# Side-chain substitutions in a minibinder for a ubiquitin-like domain

Target, a ubiquitin-like domain-containing protein from Panagrolaimomorpha (possibly a single domain of it): MILFVKNERGVAMPIYLNPTDRVSMIWSEICYSEAINERQLANKSLFYNGKRLDRSKTLDESGLEHGAVVLLSAAR

Starting minibinder, 75 residues: GGPSSSALVTLEKVEIDESGKYLLFHAVTKKKQELIHKLEIPKDVKVPPKIKKEEAYALLKKYNPRYYKHVKPSQ

The site lay mainly on the target's strands, where Phe4, Val11, Ala12, Pro14, Tyr16 and Val69 offered a largely nonpolar surface. The binder's third strand ran alongside, with its Ile36 hydrogen-bonded backbone to backbone with target Gly10 and Ala12. Binder Leu8 and Val9 met target Phe4, and the binder's second helix reached target Phe4, Pro14 and Tyr16.

All structures and binding effects described here were inferred by computation, not observed in experiments. Each candidate was compared with its parent, the best design up to that point.

## The third strand and its flanking contacts

The first candidate carried arginine in place of Gln33 and methionine in place of Arg66. Gln33, on the third strand, had touched target Val69, and Arg66, on the second helix, had rested against target Tyr16. Predicted affinity decreased sharply, and the parent was kept. The candidate could not be placed reliably on the target, so its contacts were unknown, and neither substitution could be blamed alone.

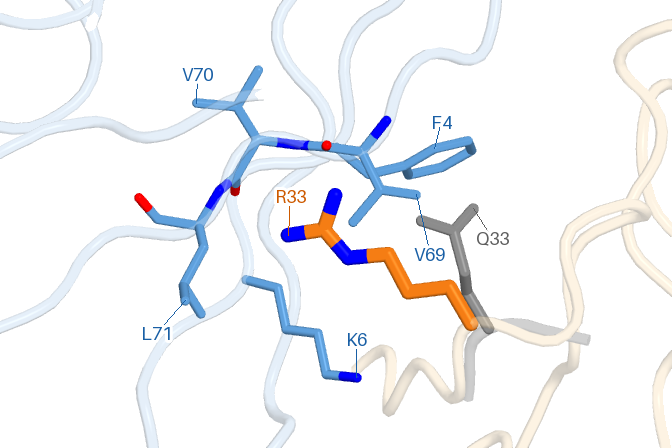
Arginine in place of binder Gln33, overlaid on the parent's pose near target Phe4, Lys6 and Val69, with the old side chain gray, the new one orange and target residues blue. The close-ups each come from a single predicted structure, whose polar contacts are dashed; some don't hold up in repeat predictions, and the text doesn't count them.

Phenylalanine was next tried in place of Leu35, a third-strand residue seated among target Phe4, Lys6, Ala12 and Val69. Predicted binding was essentially unchanged, and leucine stayed. The ring reached the same partners, while binder Ile36 lost its packing against target Gly10. The patch apparently had room for a larger hydrophobic group but did not reward it.

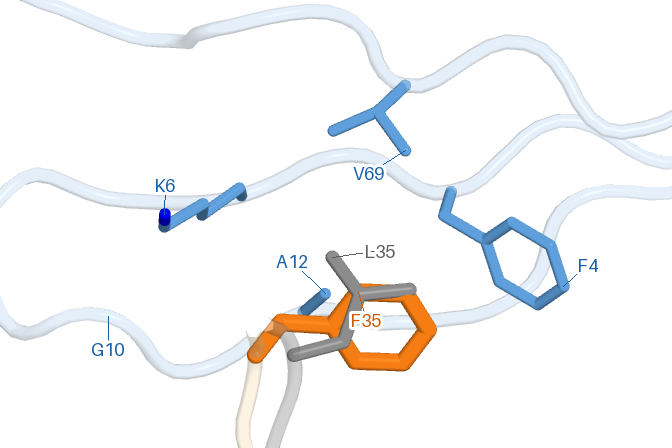
Phenylalanine in place of binder Leu35, with target Phe4, Lys6, Gly10, Ala12 and Val69.

Farther along the strand, tyrosine was put in place of Lys38, which lay against target Val11. The substitution was computed to be unfavorable and was dropped. Tyrosine still touched Val11, but binder Ile36 no longer did, suggesting that the bulky ring made its contact at a neighbor's expense.

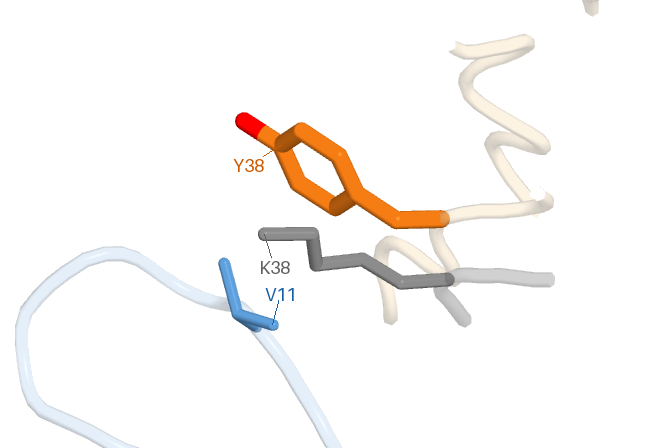
Tyrosine in place of binder Lys38, beside target Val11.

Lysine in place of Gln33 brought a positive charge to the contact with target Val69. Predicted affinity decreased, so glutamine was retained. The Val69 contact persisted, and binder Arg66 even gained a backbone hydrogen bond to target Tyr16. These contacts did not explain the loss, although repulsion from nearby target Lys6 was one possibility.

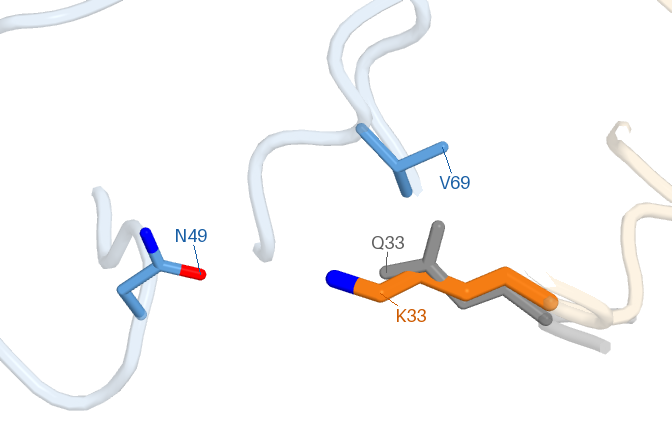
Lysine in place of binder Gln33, with target Asn49 and Val69.

Another candidate combined glutamate in place of Leu8 with glycine in place of Gln33. Leu8, in a binder loop, had nestled against target Phe4, His66 and Gly67, while Gln33 had met target Val69. The pair was predicted to be severely damaging and was discarded. No dependable bound arrangement emerged. A charge beside an aromatic ring and a flexible glycine within a strand were both plausible causes, but their effects could not be separated.

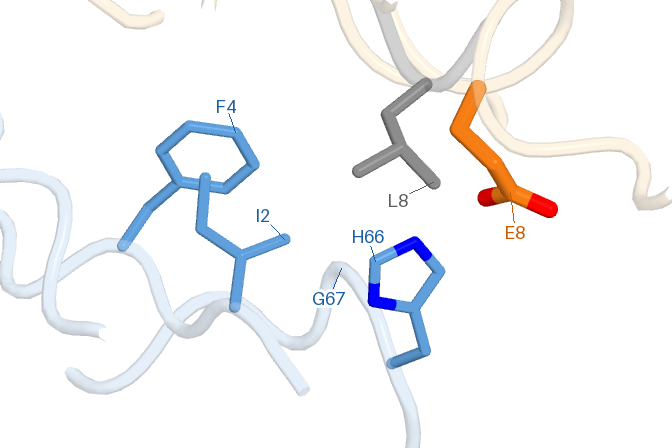
Glutamate in place of binder Leu8, overlaid on the parent's pose near target Ile2, Phe4, His66 and Gly67.

## The supporting fold and the contacts around target Phe4 and Val69

Arginine in place of Lys53, in the first helix, was tested with leucine in place of Pro73, in the fourth strand. Neither original residue had made lasting contact with the target. Predicted binding was improved, and this candidate became the parent. The new side chains also stayed off the target, so direct contacts did not account for the gain. Leucine can donate a backbone hydrogen bond that proline cannot, and arginine suits helices, so either might have steadied the fold.

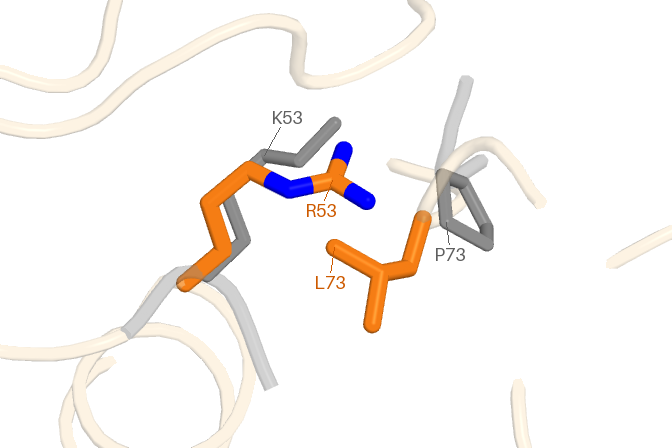
Arginine in place of Lys53 and leucine in place of Pro73 in the binder, with no target residue close enough to be drawn.

The new parent received lysine in place of Leu8 and methionine in place of Gln33, altering the loop contact with target Phe4, His66 and Gly67 and the strand contact with target Val69. This combination was predicted to diminish binding greatly and was not kept. The binder shifted: Lys8 found no stable partner, Met33 touched target Phe4 and Val69, and binder Tyr67 reached target Ile2. Binder Leu35 left Val69, and the backbone hydrogen bonds from binder Glu34 to target Lys6 and from binder Ile36 to target Gly10 disappeared. The new nonpolar contacts apparently could not offset the lost loop contact and loosened strand pairing.

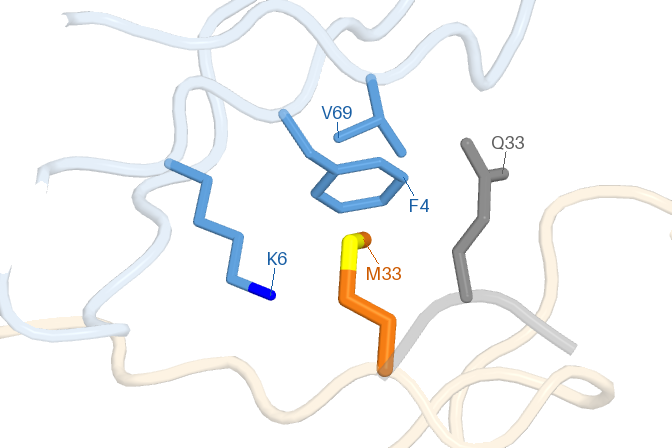
Methionine in place of binder Gln33, with target Phe4, Lys6 and Val69.

Tyrosine in place of Leu8 changed only the loop residue facing target Phe4, His66 and Gly67. Predicted affinity decreased steeply, and leucine was retained. Tyrosine made no persistent contact, although binder Ala7 now touched target His66. The spot seemed to need leucine's compact, nonpolar shape. Losing Leu8 could therefore have contributed to both earlier results involving this position.

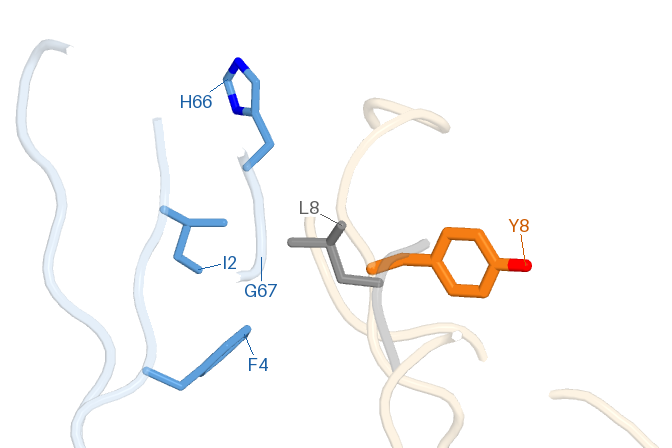
Tyrosine in place of binder Leu8, with target Ile2, Phe4, His66 and Gly67.

Glutamate in place of Gln33 put a negative charge next to target Val69. It was predicted to be tolerated, without a gain, and was not adopted. Glutamate, nearly identical to glutamine in shape, preserved the contact. The contrast with lysine suggested that charge or side-chain length mattered here.

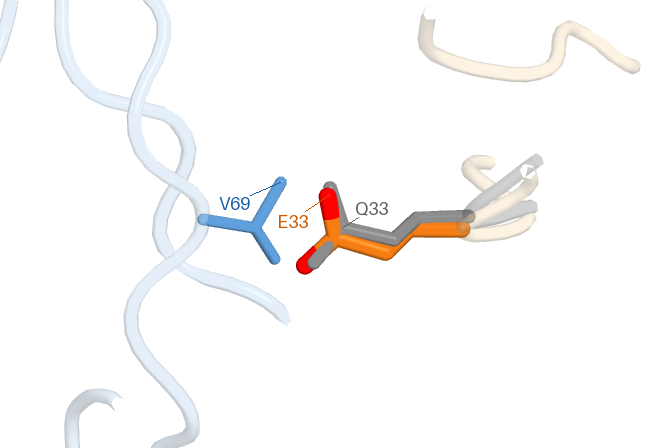
Glutamate in place of binder Gln33, beside target Val69.

In the second strand, valine was introduced in place of Ala27, which had no regular contact with the target. The substitution was predicted to boost binding and was carried forward with Arg53 and Leu73. Valine did not engage the target either. Its branched side chain favors strands and may have firmed up the sheet that presented the binding residues.

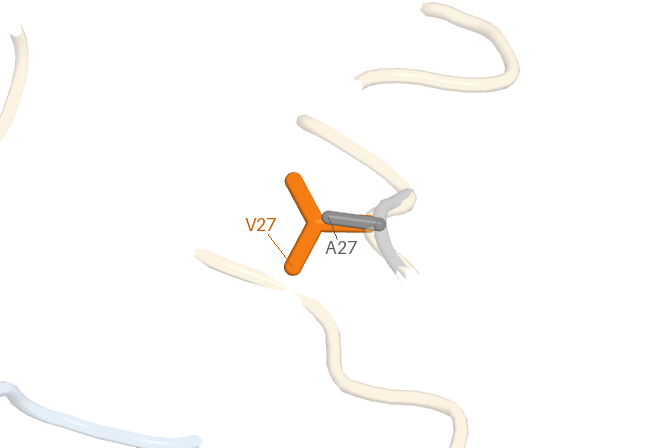
Valine in place of binder Ala27, with no target residue near enough to be shown.

On this parent, glutamate in place of Gln33, the neighbor of target Val69, was paired with aspartate in place of Glu55, a first-helix residue off the interface. Predicted binding was about the same, and neither was kept. Glu33 maintained the Val69 contact and Asp55 made none, consistent with two mild changes.

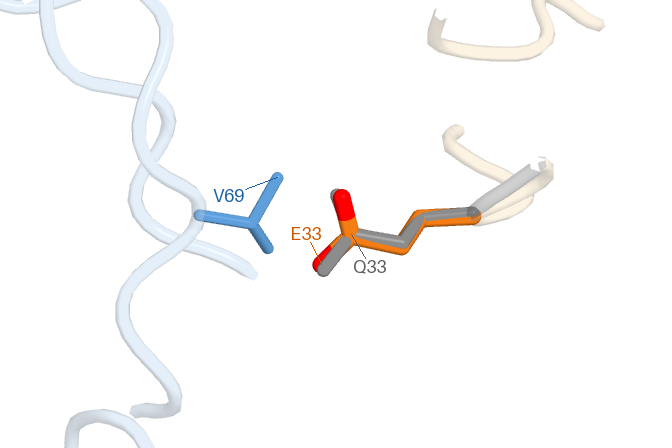
Glutamate in place of binder Gln33 in the paired candidate, with target Val69.

Glutamate in place of Gln33 was then examined alone on the same parent, again at the contact with target Val69. The change was computed to be neutral, and the parent stood. The contact survived once more, and the result implied that Asp55 had not been masking a benefit.

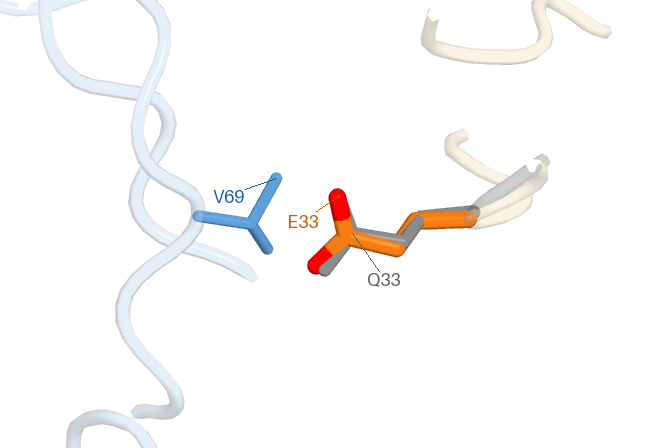
Glutamate in place of binder Gln33 as a single substitution, next to target Val69.

## The second helix and the third strand

Charges were reversed with arginine in place of Glu40, on the third strand, and glutamate in place of Lys69, on the second helix. Neither original residue had consistently touched the target. Predicted affinity hardly moved, and the pair was set aside. Both replacements remained clear of the target, which probably explained the indifference.

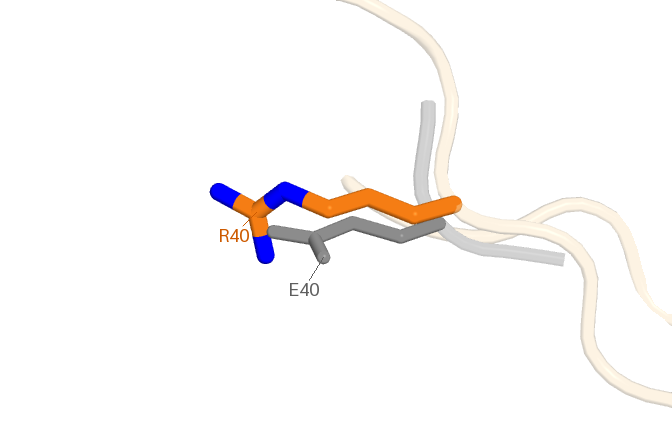
Arginine in place of binder Glu40, with no target residue within drawing range.

Arginine in place of Lys38 came with phenylalanine in place of Arg66, at the contacts with target Val11 and Tyr16, respectively. Predicted binding was strongly reduced, and the candidate was rejected. Arg38 still met Val11, but Phe66 only grazed Tyr16. Binder His37 lost target Pro14, and binder Tyr67 lost a backbone hydrogen bond that it made to Tyr16 in the parent. This side of the interface seemed to have loosened, though neither substitution was tested alone.

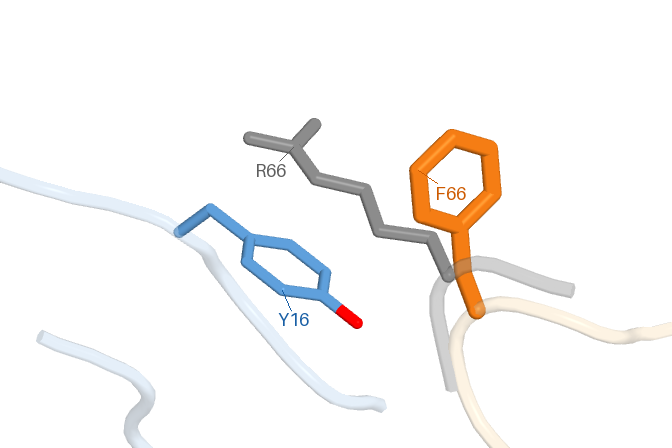
Phenylalanine in place of binder Arg66, with target Tyr16.

Methionine was tried in place of Leu39, a third-strand residue without a steady target partner. Predicted binding was effectively unchanged, so leucine remained. Methionine likewise made no contact and presumably filled a similar hydrophobic role within the binder.

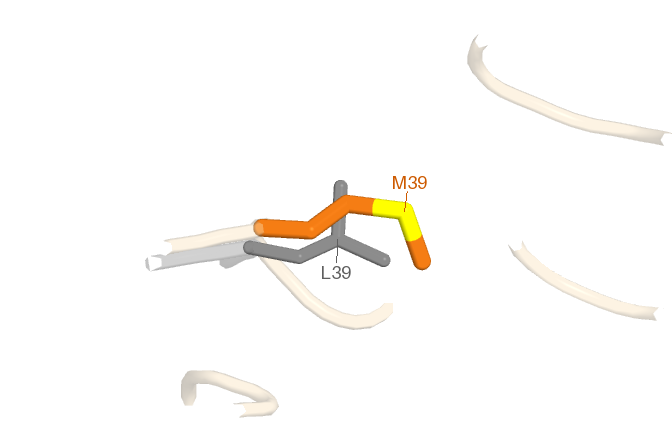
Methionine in place of binder Leu39, with no target residue close enough to appear.

Phenylalanine in place of Leu35 was also combined with glutamine in place of Tyr67. Leu35 had contacted target Phe4, Lys6, Ala12 and Val69, while Tyr67, on the second helix, had lain against target Phe4 and Pro14 and hydrogen-bonded to target Tyr16. The pair was computed to be highly unfavorable and was not carried forward. Phe35 kept leucine's partners, but Gln67 merely brushed Pro14. Binder His37 gained contact with Phe4 and a hydrogen bond to the Ala12 backbone, while binder Ile36 lost its packing against target Gly10. Because Phe35 alone had been neutral in an earlier parent, removal of the tyrosine ring was the likelier cause.

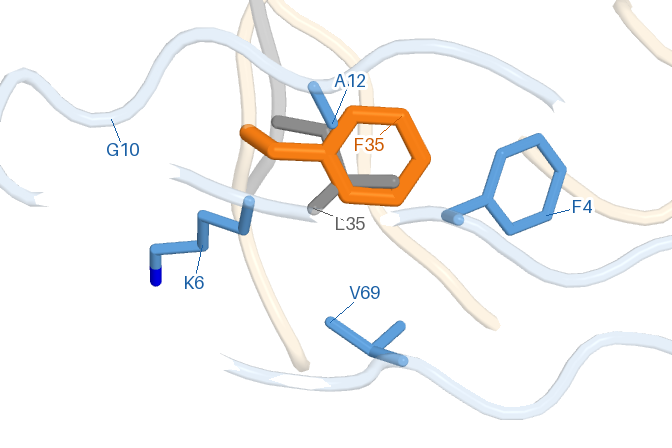
Phenylalanine in place of binder Leu35 in the paired candidate, with target Phe4, Lys6, Gly10, Ala12 and Val69.

## The interface as a whole

The best design overall: GGPSSSALVTLEKVEIDESGKYLLFHVVTKKKQELIHKLEIPKDVKVPPKIKREEAYALLKKYNPRYYKHVKLSQ

It carried valine in place of Ala27, arginine in place of Lys53 and leucine in place of Pro73. Predicted binding was greatly improved over the start, and the interface was modelled with confidence. The starting contacts all remained, joined by the backbone hydrogen bond from binder Tyr67 to target Tyr16.

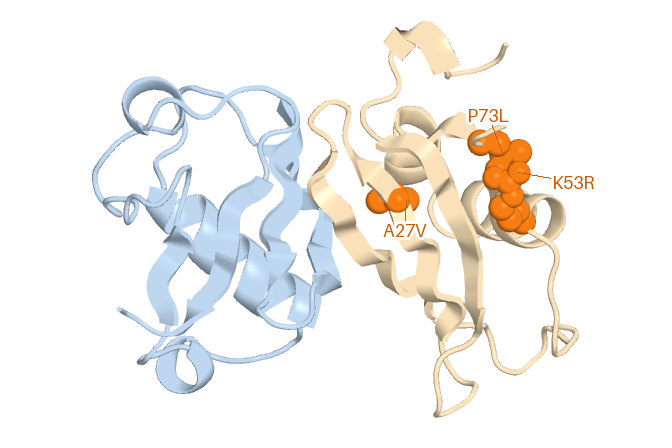
The whole final complex, with the target pale blue, the binder pale orange and side chains that differ from the start as orange spheres.

The predictions favored a binder strand paired through Ile36 with target Gly10 and Ala12, together with nonpolar cover for target Phe4. That cover came from binder Leu8 and Val9, leucine or phenylalanine at position 35, and probably the aromatic ring of Tyr67. Glutamine or glutamate suited binder position 33, lysine suited 38, and arginine at 66 maintained contact with target Tyr16.

The predictions disfavored tyrosine at binder positions 8 and 38 and lysine at 33. Charged residues at 8, hydrophobic replacements at 66 and glutamine at 67 also looked risky, although that evidence came only from paired substitutions. The computed gains came from leaving the contact residues intact and changing the fold that supported them.